How does a binder grip a protein surface made largely of β-strands, where greasy side chains sit right beside charged and polar ones? It has to cover the former without stranding the latter away from water. That is the problem posed by this face of RusA, a prophage-encoded Holliday junction resolvase from Agromyces.

The target sequence: MSDRWEPIVTFIVPGRPKPKGRPRFTKRGHAYTPQSTRDAEKQVVDLFELAAPLWEPTLEDVRLTLDVCFQHGRVADLDNVAKLISDALNGWAWVDDRQIRKLEVNGFENAGDRAGVVVSFAIYKGES

The starting binder, a nanobody: EVKLVESGGGLVQPGGSLRLSCAASGSISDFYVVGWYRQTPGKQRDLVADILISGTTLYGDSVKGRFTISRDNTKNTVYLQMNSLKPEDTAVYYCYGIGPRNETYWGQGTQVTVSS

Structure prediction before any mutation:
């Protein structure tokens, strides 16, 4: 018996992989997300909507697979890149990020002009 | 413009094997994802298999354990090894690829028929 996963969509977020930025604070001490992080998350959502335009957020367990391709140098910040993608898709692909049962993140160096993040999203369909 | 051409389809008995090939007219290294879909008449296309730029492979439930996707960068070709074929595997098989701006390319399809 093994877990069954139904693949839903694969899409690419082009350009230099972007990590989740640190929270910023107002004068009153309220945390907020930096504009650069909000812009990157919006791009992810826009690309997801183009790839899966009729999708409603699922309540099923999720498998998220990320190939993070860097233009130059060493692979870095894989966990924060994954956090940006998962935070962006929360509420769009799935209801709650606690649904992510499996997360695979692979880093690649020296991708040149092929830098980007390949995003694959699947849902749990039970044991076979 | 990249064109994808499938080959290797045909008629096979249940339990048999076939190997599908997908040759790209442009550079297959420009694709972040290559893979296979299949379609039976009157139904939507089903995902058969993907191979990502990482080499990570993803399979549809009905083919997992029986089909294997691979790529040969030197031949600019993607393969689908199909073992333990069943009548339910009868379909037109389409090669596809996804480029860096999410542009999708499709082949013309190759017929696979599993029948005694």
């Amino acid at each position: 018996m093994s877990d069954r996963w139904e693949p839903i969509v694969t899409f690419i977020v082009p350009g230099r992989p972007k990590p989740k930025g640190r929270p910023r604070f107002t004068k009153r001490g309220h945390a907020y997300t930096p504009q650069s992080t909000r812009d990157a998350e919006k791009q992810v959502v826009d690309l997801f909507e183009l790839a899966a335009p009729l999708w409603e957020p699922t309540l099923e367990d999720v498998r998220l697979t990320l190939d993070v391709c860097f233009q130059h140098g060493r692979v870095a910040d894989l966990d924060n890149v994954a956090k940006l993608i998962s935070d962006a898709l929360n509420g769009w692909a799935w209801v709650d990020d606690r649904q992510i049962r499996k997360l695979e993140v692979n880093g690649f160096e020296n991708a040149g002009d092929r830098a980007g993040v390949v995003v694959s999203f699947a849902i749990y369909k039970g044991e076979s | 413009e990249v064109k994808l051409v499938e080959s290797g389809g045909g008629l096979v008995q249940p339990g048999g094997s076939l190997r599908l090939s997908c040759a790209a007219s442009g550079s297959i290294s420009d694709f972040y994802v290559v893979g296979w879909y299949r379609q039976t008449p009157g139904k939507q296309r089903d995902l058969v298999a993907d191979i990502l730029i990482s080499g990570t492979t993803l399979y549809g439930d009905s083919v997992k354990g029986r089909f294997t996707i691979s790529r040969d960068n030197t031949k600019n070709t993607v393969y689908l090894q199909m073992n333990s074929l069943k009548p339910e595997d009868t379909a037109v098989y389409y090669c596809y690829g996804i480029g860096p701006r999410n542009e999708t390319y499709w082949g013309q399809g190759t017929q696979v028929t599993v029948s005694s």

Residues are numbered sequentially along each chain, without antibody-specific numbering. Every effect described here comes from computed structures judged at their interface, and none is measured.

At the start, the binder's CDR1 and CDR3 loops meet target I12, and CDR1 also reaches R114 and V118. CDR2 lies against target D67, F108, R114 and V118. In the binder's framework, L47 rests on target P7, and D61 forms a salt bridge with target R4. Each variant is compared with the incumbent, the best design so far, and all mutations are in the binder.

Q: What does S54N+L58Y, in CDR2, do to the starting design?

A: It is predicted to destabilize the complex. S54 hydrogen-bonds to target D67 and lies against F108, while L58 only grazes target S120. The variant cannot be placed reliably, so its contacts are unknown. Both new side chains are larger and may crowd the strands, but neither can be singled out.

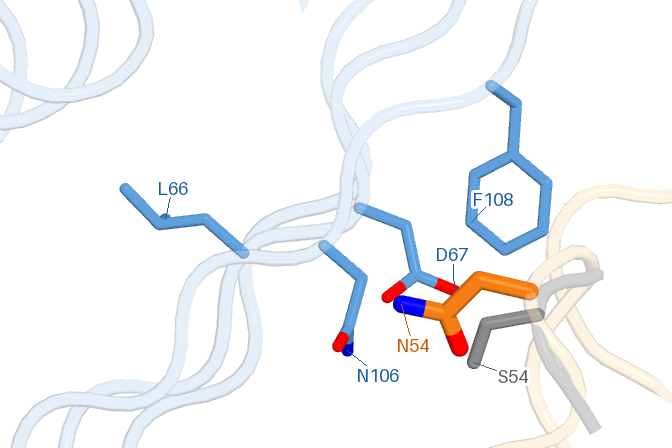
S54N laid onto the earlier design's pose near target D67, N106 and F108, with the old side chain gray, the new one orange and target residues blue. Here and below, any dashes link polar atoms that lie close in one sampled model; a bond that most other predictions lack is treated as absent in the text.

Q: What about F31D, in CDR1?

A: This variant underperforms in silico. F31 has no steady contact with the target, and the aspartate version settles into no dependable binding mode. Contacts do not explain the result, though the ring might support the loop's shape.

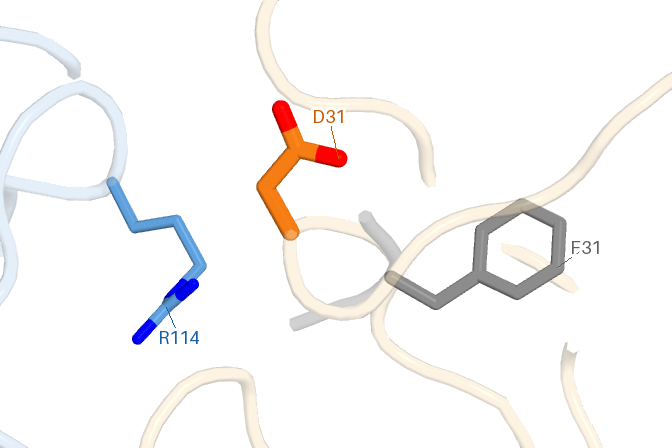
F31D shown with target R114.

Q: How does the CDR2 pair S54R+Y59L fare?

A: It is predicted to be strongly deleterious. The serine that bonds to target D67 is gone, as is a tyrosine that brushes P7, and the docking becomes uncertain. Arginine could in principle pair with D67, but it needs far more room than serine. Y59L may also contribute to the loss.

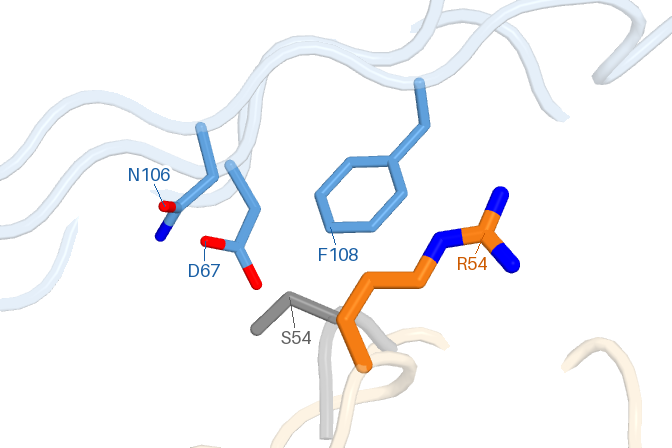
S54R shown with target D67, N106 and F108.

Q: Does CDR2 accept T56P?

A: The mutation is predicted to be deleterious. T56 sits at the edge of contact with target D67 and N106, and no trustworthy arrangement emerges with proline. Proline removes both a hydroxyl and a backbone NH, which may suit this polar corner poorly.

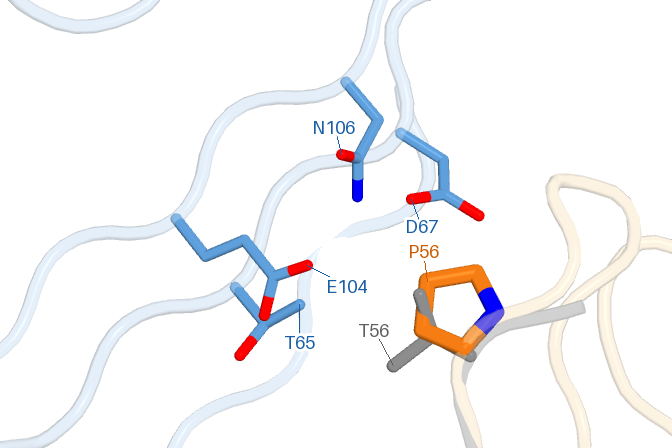
T56P laid onto the earlier design's pose, with target T65, D67, E104 and N106.

Q: What happens with V33Q, in CDR1?

A: Glutamine is predicted to destabilize the complex severely. V33 lightly touches target T10 and V118, and the variant's position is unresolved. A compact, nonpolar side chain probably fits here better than a long amide that needs hydrogen-bond partners.

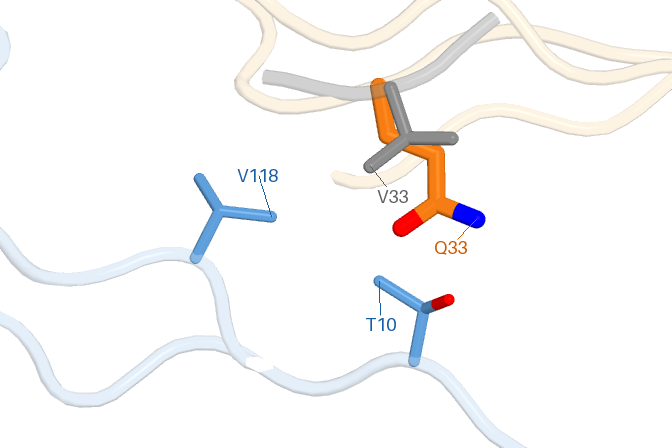
V33Q shown with target T10 and V118.

Q: And next door, Y32I?

A: It underperforms the incumbent in silico. Y32 lies against target I12, R114 and V118, and hydrogen-bonds to the R114 backbone. With isoleucine, the model finds no convincing fit. Being hydrophobic is apparently not enough, perhaps because a short, branched side chain cannot cover what a flat ring does.

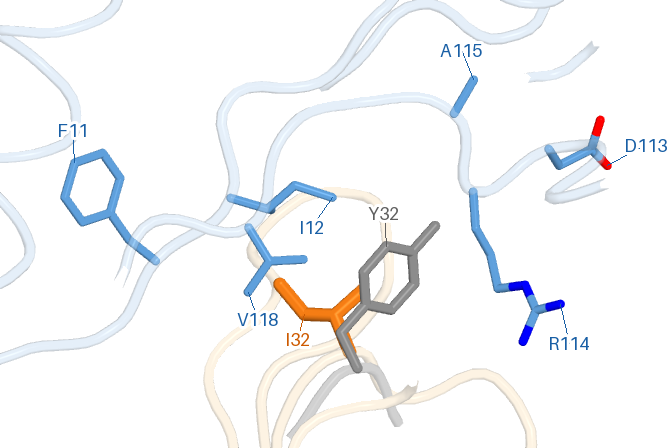
Y32I shown with target I12, R114 and V118.

Q: What does T56Y do in CDR2?

A: Tyrosine is predicted to destabilize the complex. Threonine's light contact with target D67 and N106 gives way to an ill-defined binding mode. Since proline also loses here, the position seems to prefer a small polar residue, and a hydroxyl on a bulky ring is no substitute.

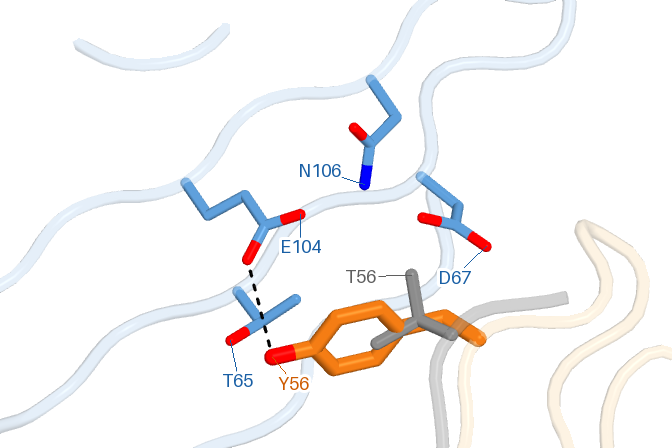
T56Y shown with target T65, D67, E104 and N106.

Q: Where does D50N+S54K, both in CDR2, leave the design?

A: It underperforms by a wide margin in silico. D50 skims target T10 and S54 bonds to D67, whereas the variant has no reliable placement. Every variant so far that enlarges position 54 has lost, even with a charge complementary to D67. That suggests limited space, although each carries a second mutation.

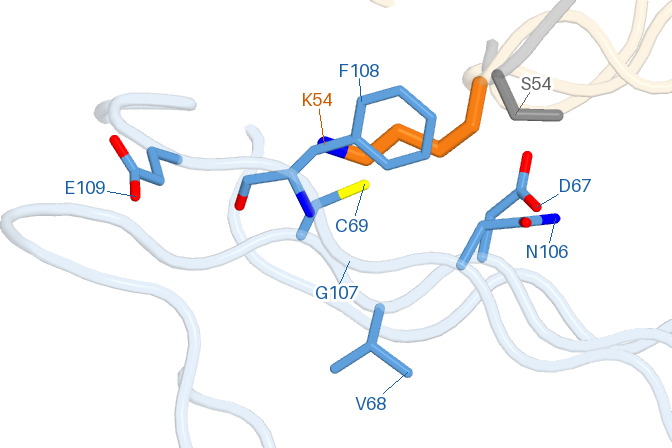
S54K laid onto the earlier design's pose, with target D67, C69, N106 and F108.

Q: What is the effect of S29Q, in CDR1?

A: It is predicted to be neutral, so the incumbent stays. Serine and glutamine both hydrogen-bond to target R114 through their own backbone. A main-chain contact can survive a change of side chain, which likely explains the tolerance.

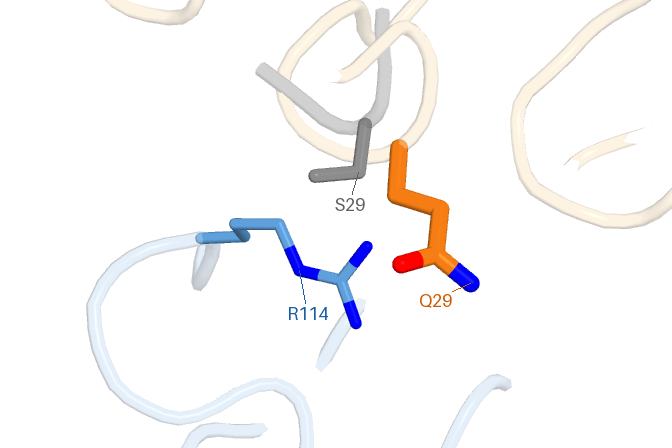
S29Q shown with target R114.

Q: Can CDR2 take I53D?

A: The change is predicted to be highly deleterious. I53 rests against target R114, and the aspartate variant cannot be docked with confidence. An acid beside an arginine sounds attractive, but it sacrifices nonpolar surface and may bring negative charge too near target D67.

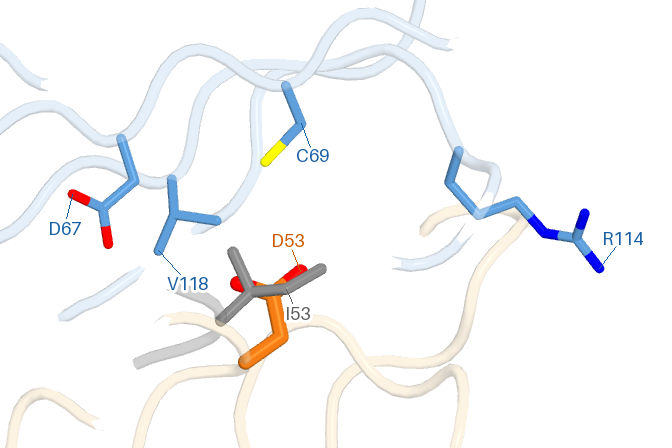
I53D shown with target D67, C69, R114 and V118.

Q: What comes of P100D, in CDR3?

A: It performs about the same in silico and is not kept. Proline and aspartate each only graze target P14. Elsewhere, binder D30 gains a salt bridge with target R114, a reminder that an added ion pair need not bring a net gain.

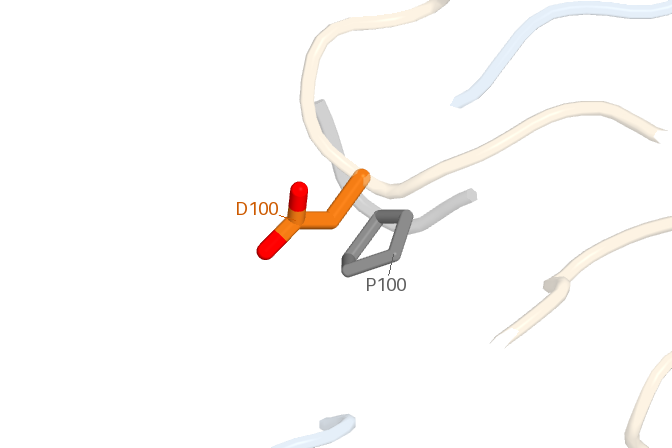
P100D, with no target residue close enough to be drawn.

Q: What about moving a methyl group in CDR1, with I28L?

A: This is predicted to stabilize the complex, and the variant becomes the incumbent. Neither isoleucine nor leucine makes steady contact with the target, so contacts offer no explanation. An indirect effect on the shape of CDR1 is possible.

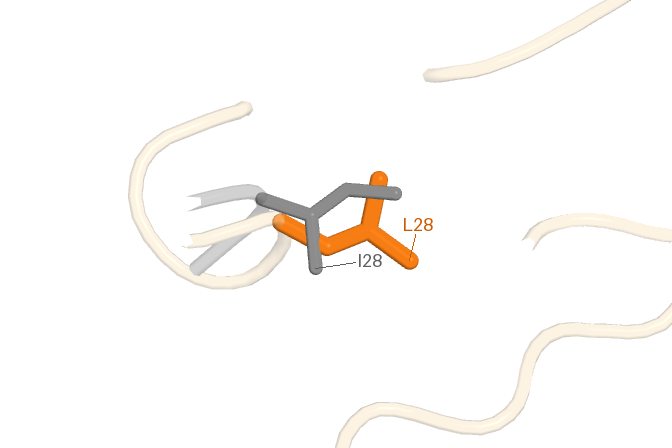
I28L, with no target residue close enough to be drawn.

Q: With L28 in place, how does P100I fare in CDR3?

A: It underperforms in silico. Proline lightly touches target I12 and P14, whereas isoleucine leans on R114. Binder I53 also gains contact with R114, but Y32 loses its hydrogen bond to that residue's backbone. Since aspartate was tolerated, losing proline is probably not the problem; isoleucine may instead disturb the fit around R114.

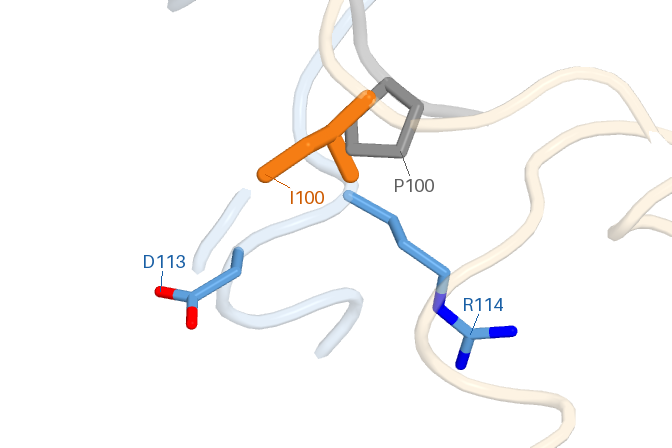
P100I shown with target D113 and R114.

Q: What follows from Y32F, which removes a hydroxyl in CDR1?

A: The mutation is predicted to be strongly beneficial, and it joins L28 in the incumbent. The hydrogen bond to the target's R114 backbone disappears, yet the ring keeps I12, R114 and V118 and adds C69 and G116. Binder I53 now reaches C69 too, and the D61 backbone bonds to target E6. Binder S54 trades packing against D67 for packing against N106.

Taken with Y32I, this suggests that the aromatic ring is what matters. Without the hydroxyl, it may settle more fully into a largely nonpolar patch.

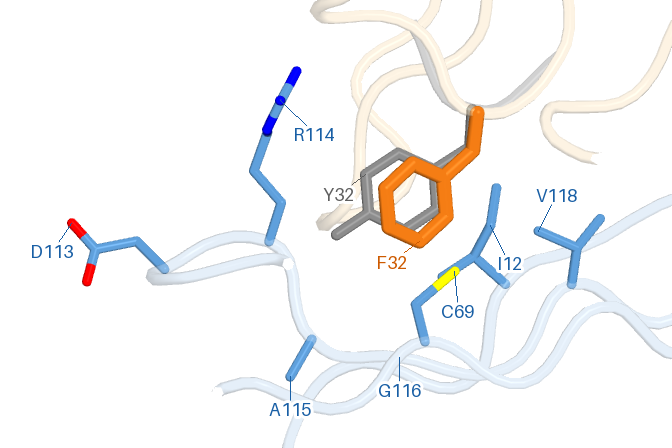
Y32F shown with target I12, C69, R114, G116 and V118.

Q: What does L58G do in CDR2?

A: It is predicted to destabilize the complex greatly. Leucine brushes target P7, T10, R63 and S120, and glycine retains only a faint contact with R63. Binder D30, L52 and I53 gain contacts with target R114, T65 and F108 respectively, while S29 loses its backbone bond to R114. These distant changes suggest that leucine helps seat the whole binder, despite its light touch.

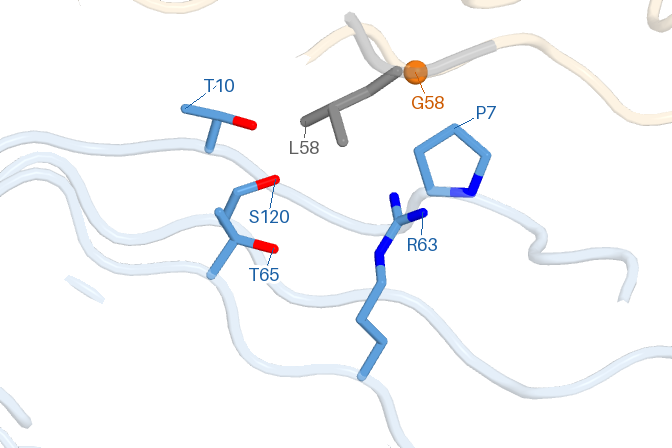
L58G shown with target P7, T10, R63, T65 and S120.

Q: How does S54G+I98T, spanning CDR2 and CDR3, compare?

A: It outperforms the incumbent in silico, and both mutations are kept. Glycine gives up serine's side-chain bond to target D67 and its packing against N106 and F108, but preserves the backbone bond to D67. T98 rests on target I12, as isoleucine did. Binder T56 gains a hydrogen bond to N106, while D50 loses one to T10 and I53 loses contact with D67.

The result fits the idea that space is tight at position 54, but the credit cannot be divided between the two mutations.

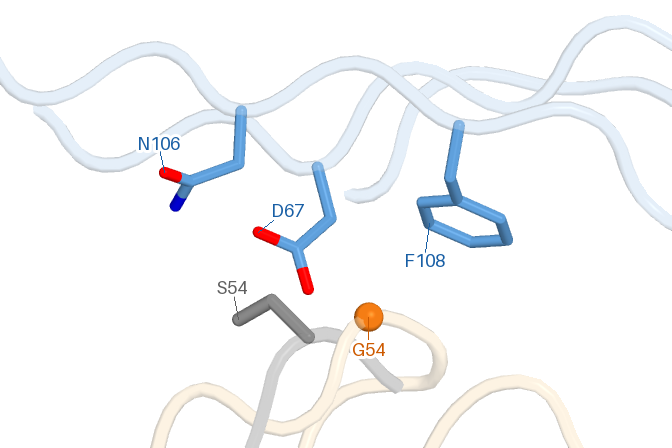
S54G shown with target D67, N106 and F108.

The best design overall carries I28L+Y32F+S54G+I98T. It far outperforms the starting nanobody in silico, and its interface is modelled with confidence.

Its sequence: EVKLVESGGGLVQPGGSLRLSCAASGSLSDFFVVGWYRQTPGKQRDLVADILIGGTTLYGDSVKGRFTISRDNTKNTVYLQMNSLKPEDTAVYYCYGTGPRNETYWGQGTQVTVSS

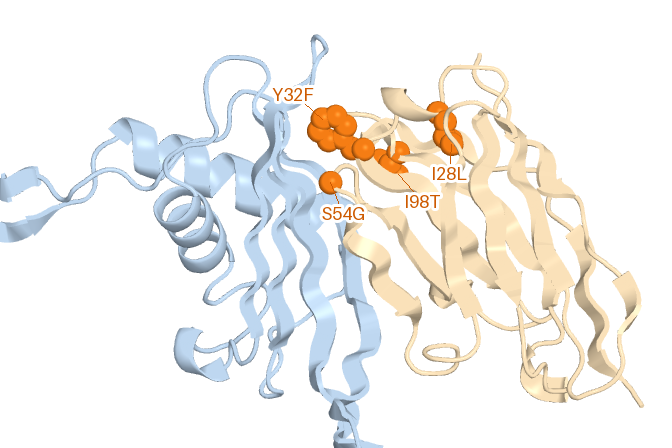
The whole final complex, with the target pale blue, the binder pale orange and the side chains that differ from the start as orange spheres.

So what does this target want from a binder? The predictions favor an aromatic ring at binder position 32, with phenylalanine the best of those tried, covering target I12, C69, V118 and the loop from R114 to G116. They favor nonpolar support from V33 against target T10, L52 against V118, I53 against F108, and leucine at 58. Near target D67 and N106 they favor small residues: threonine at 56 for hydrogen bonds, and glycine at 54, though that was only tested alongside T98.

The modelled interface also uses the binder's backbone at 29 to hold target R114, T98 and N102 against I12, L47 against P7, and D61 paired with R4. Away from the contacts, the predictions prefer leucine at 28 and phenylalanine at 31.

They disfavor glutamine at 33, aspartate at 53, isoleucine at 32 or 100, proline or tyrosine at 56, glycine at 58 and, less certainly, larger residues at 54. On this surface, a close fit appears to count for more than adding a charge opposite to a nearby one.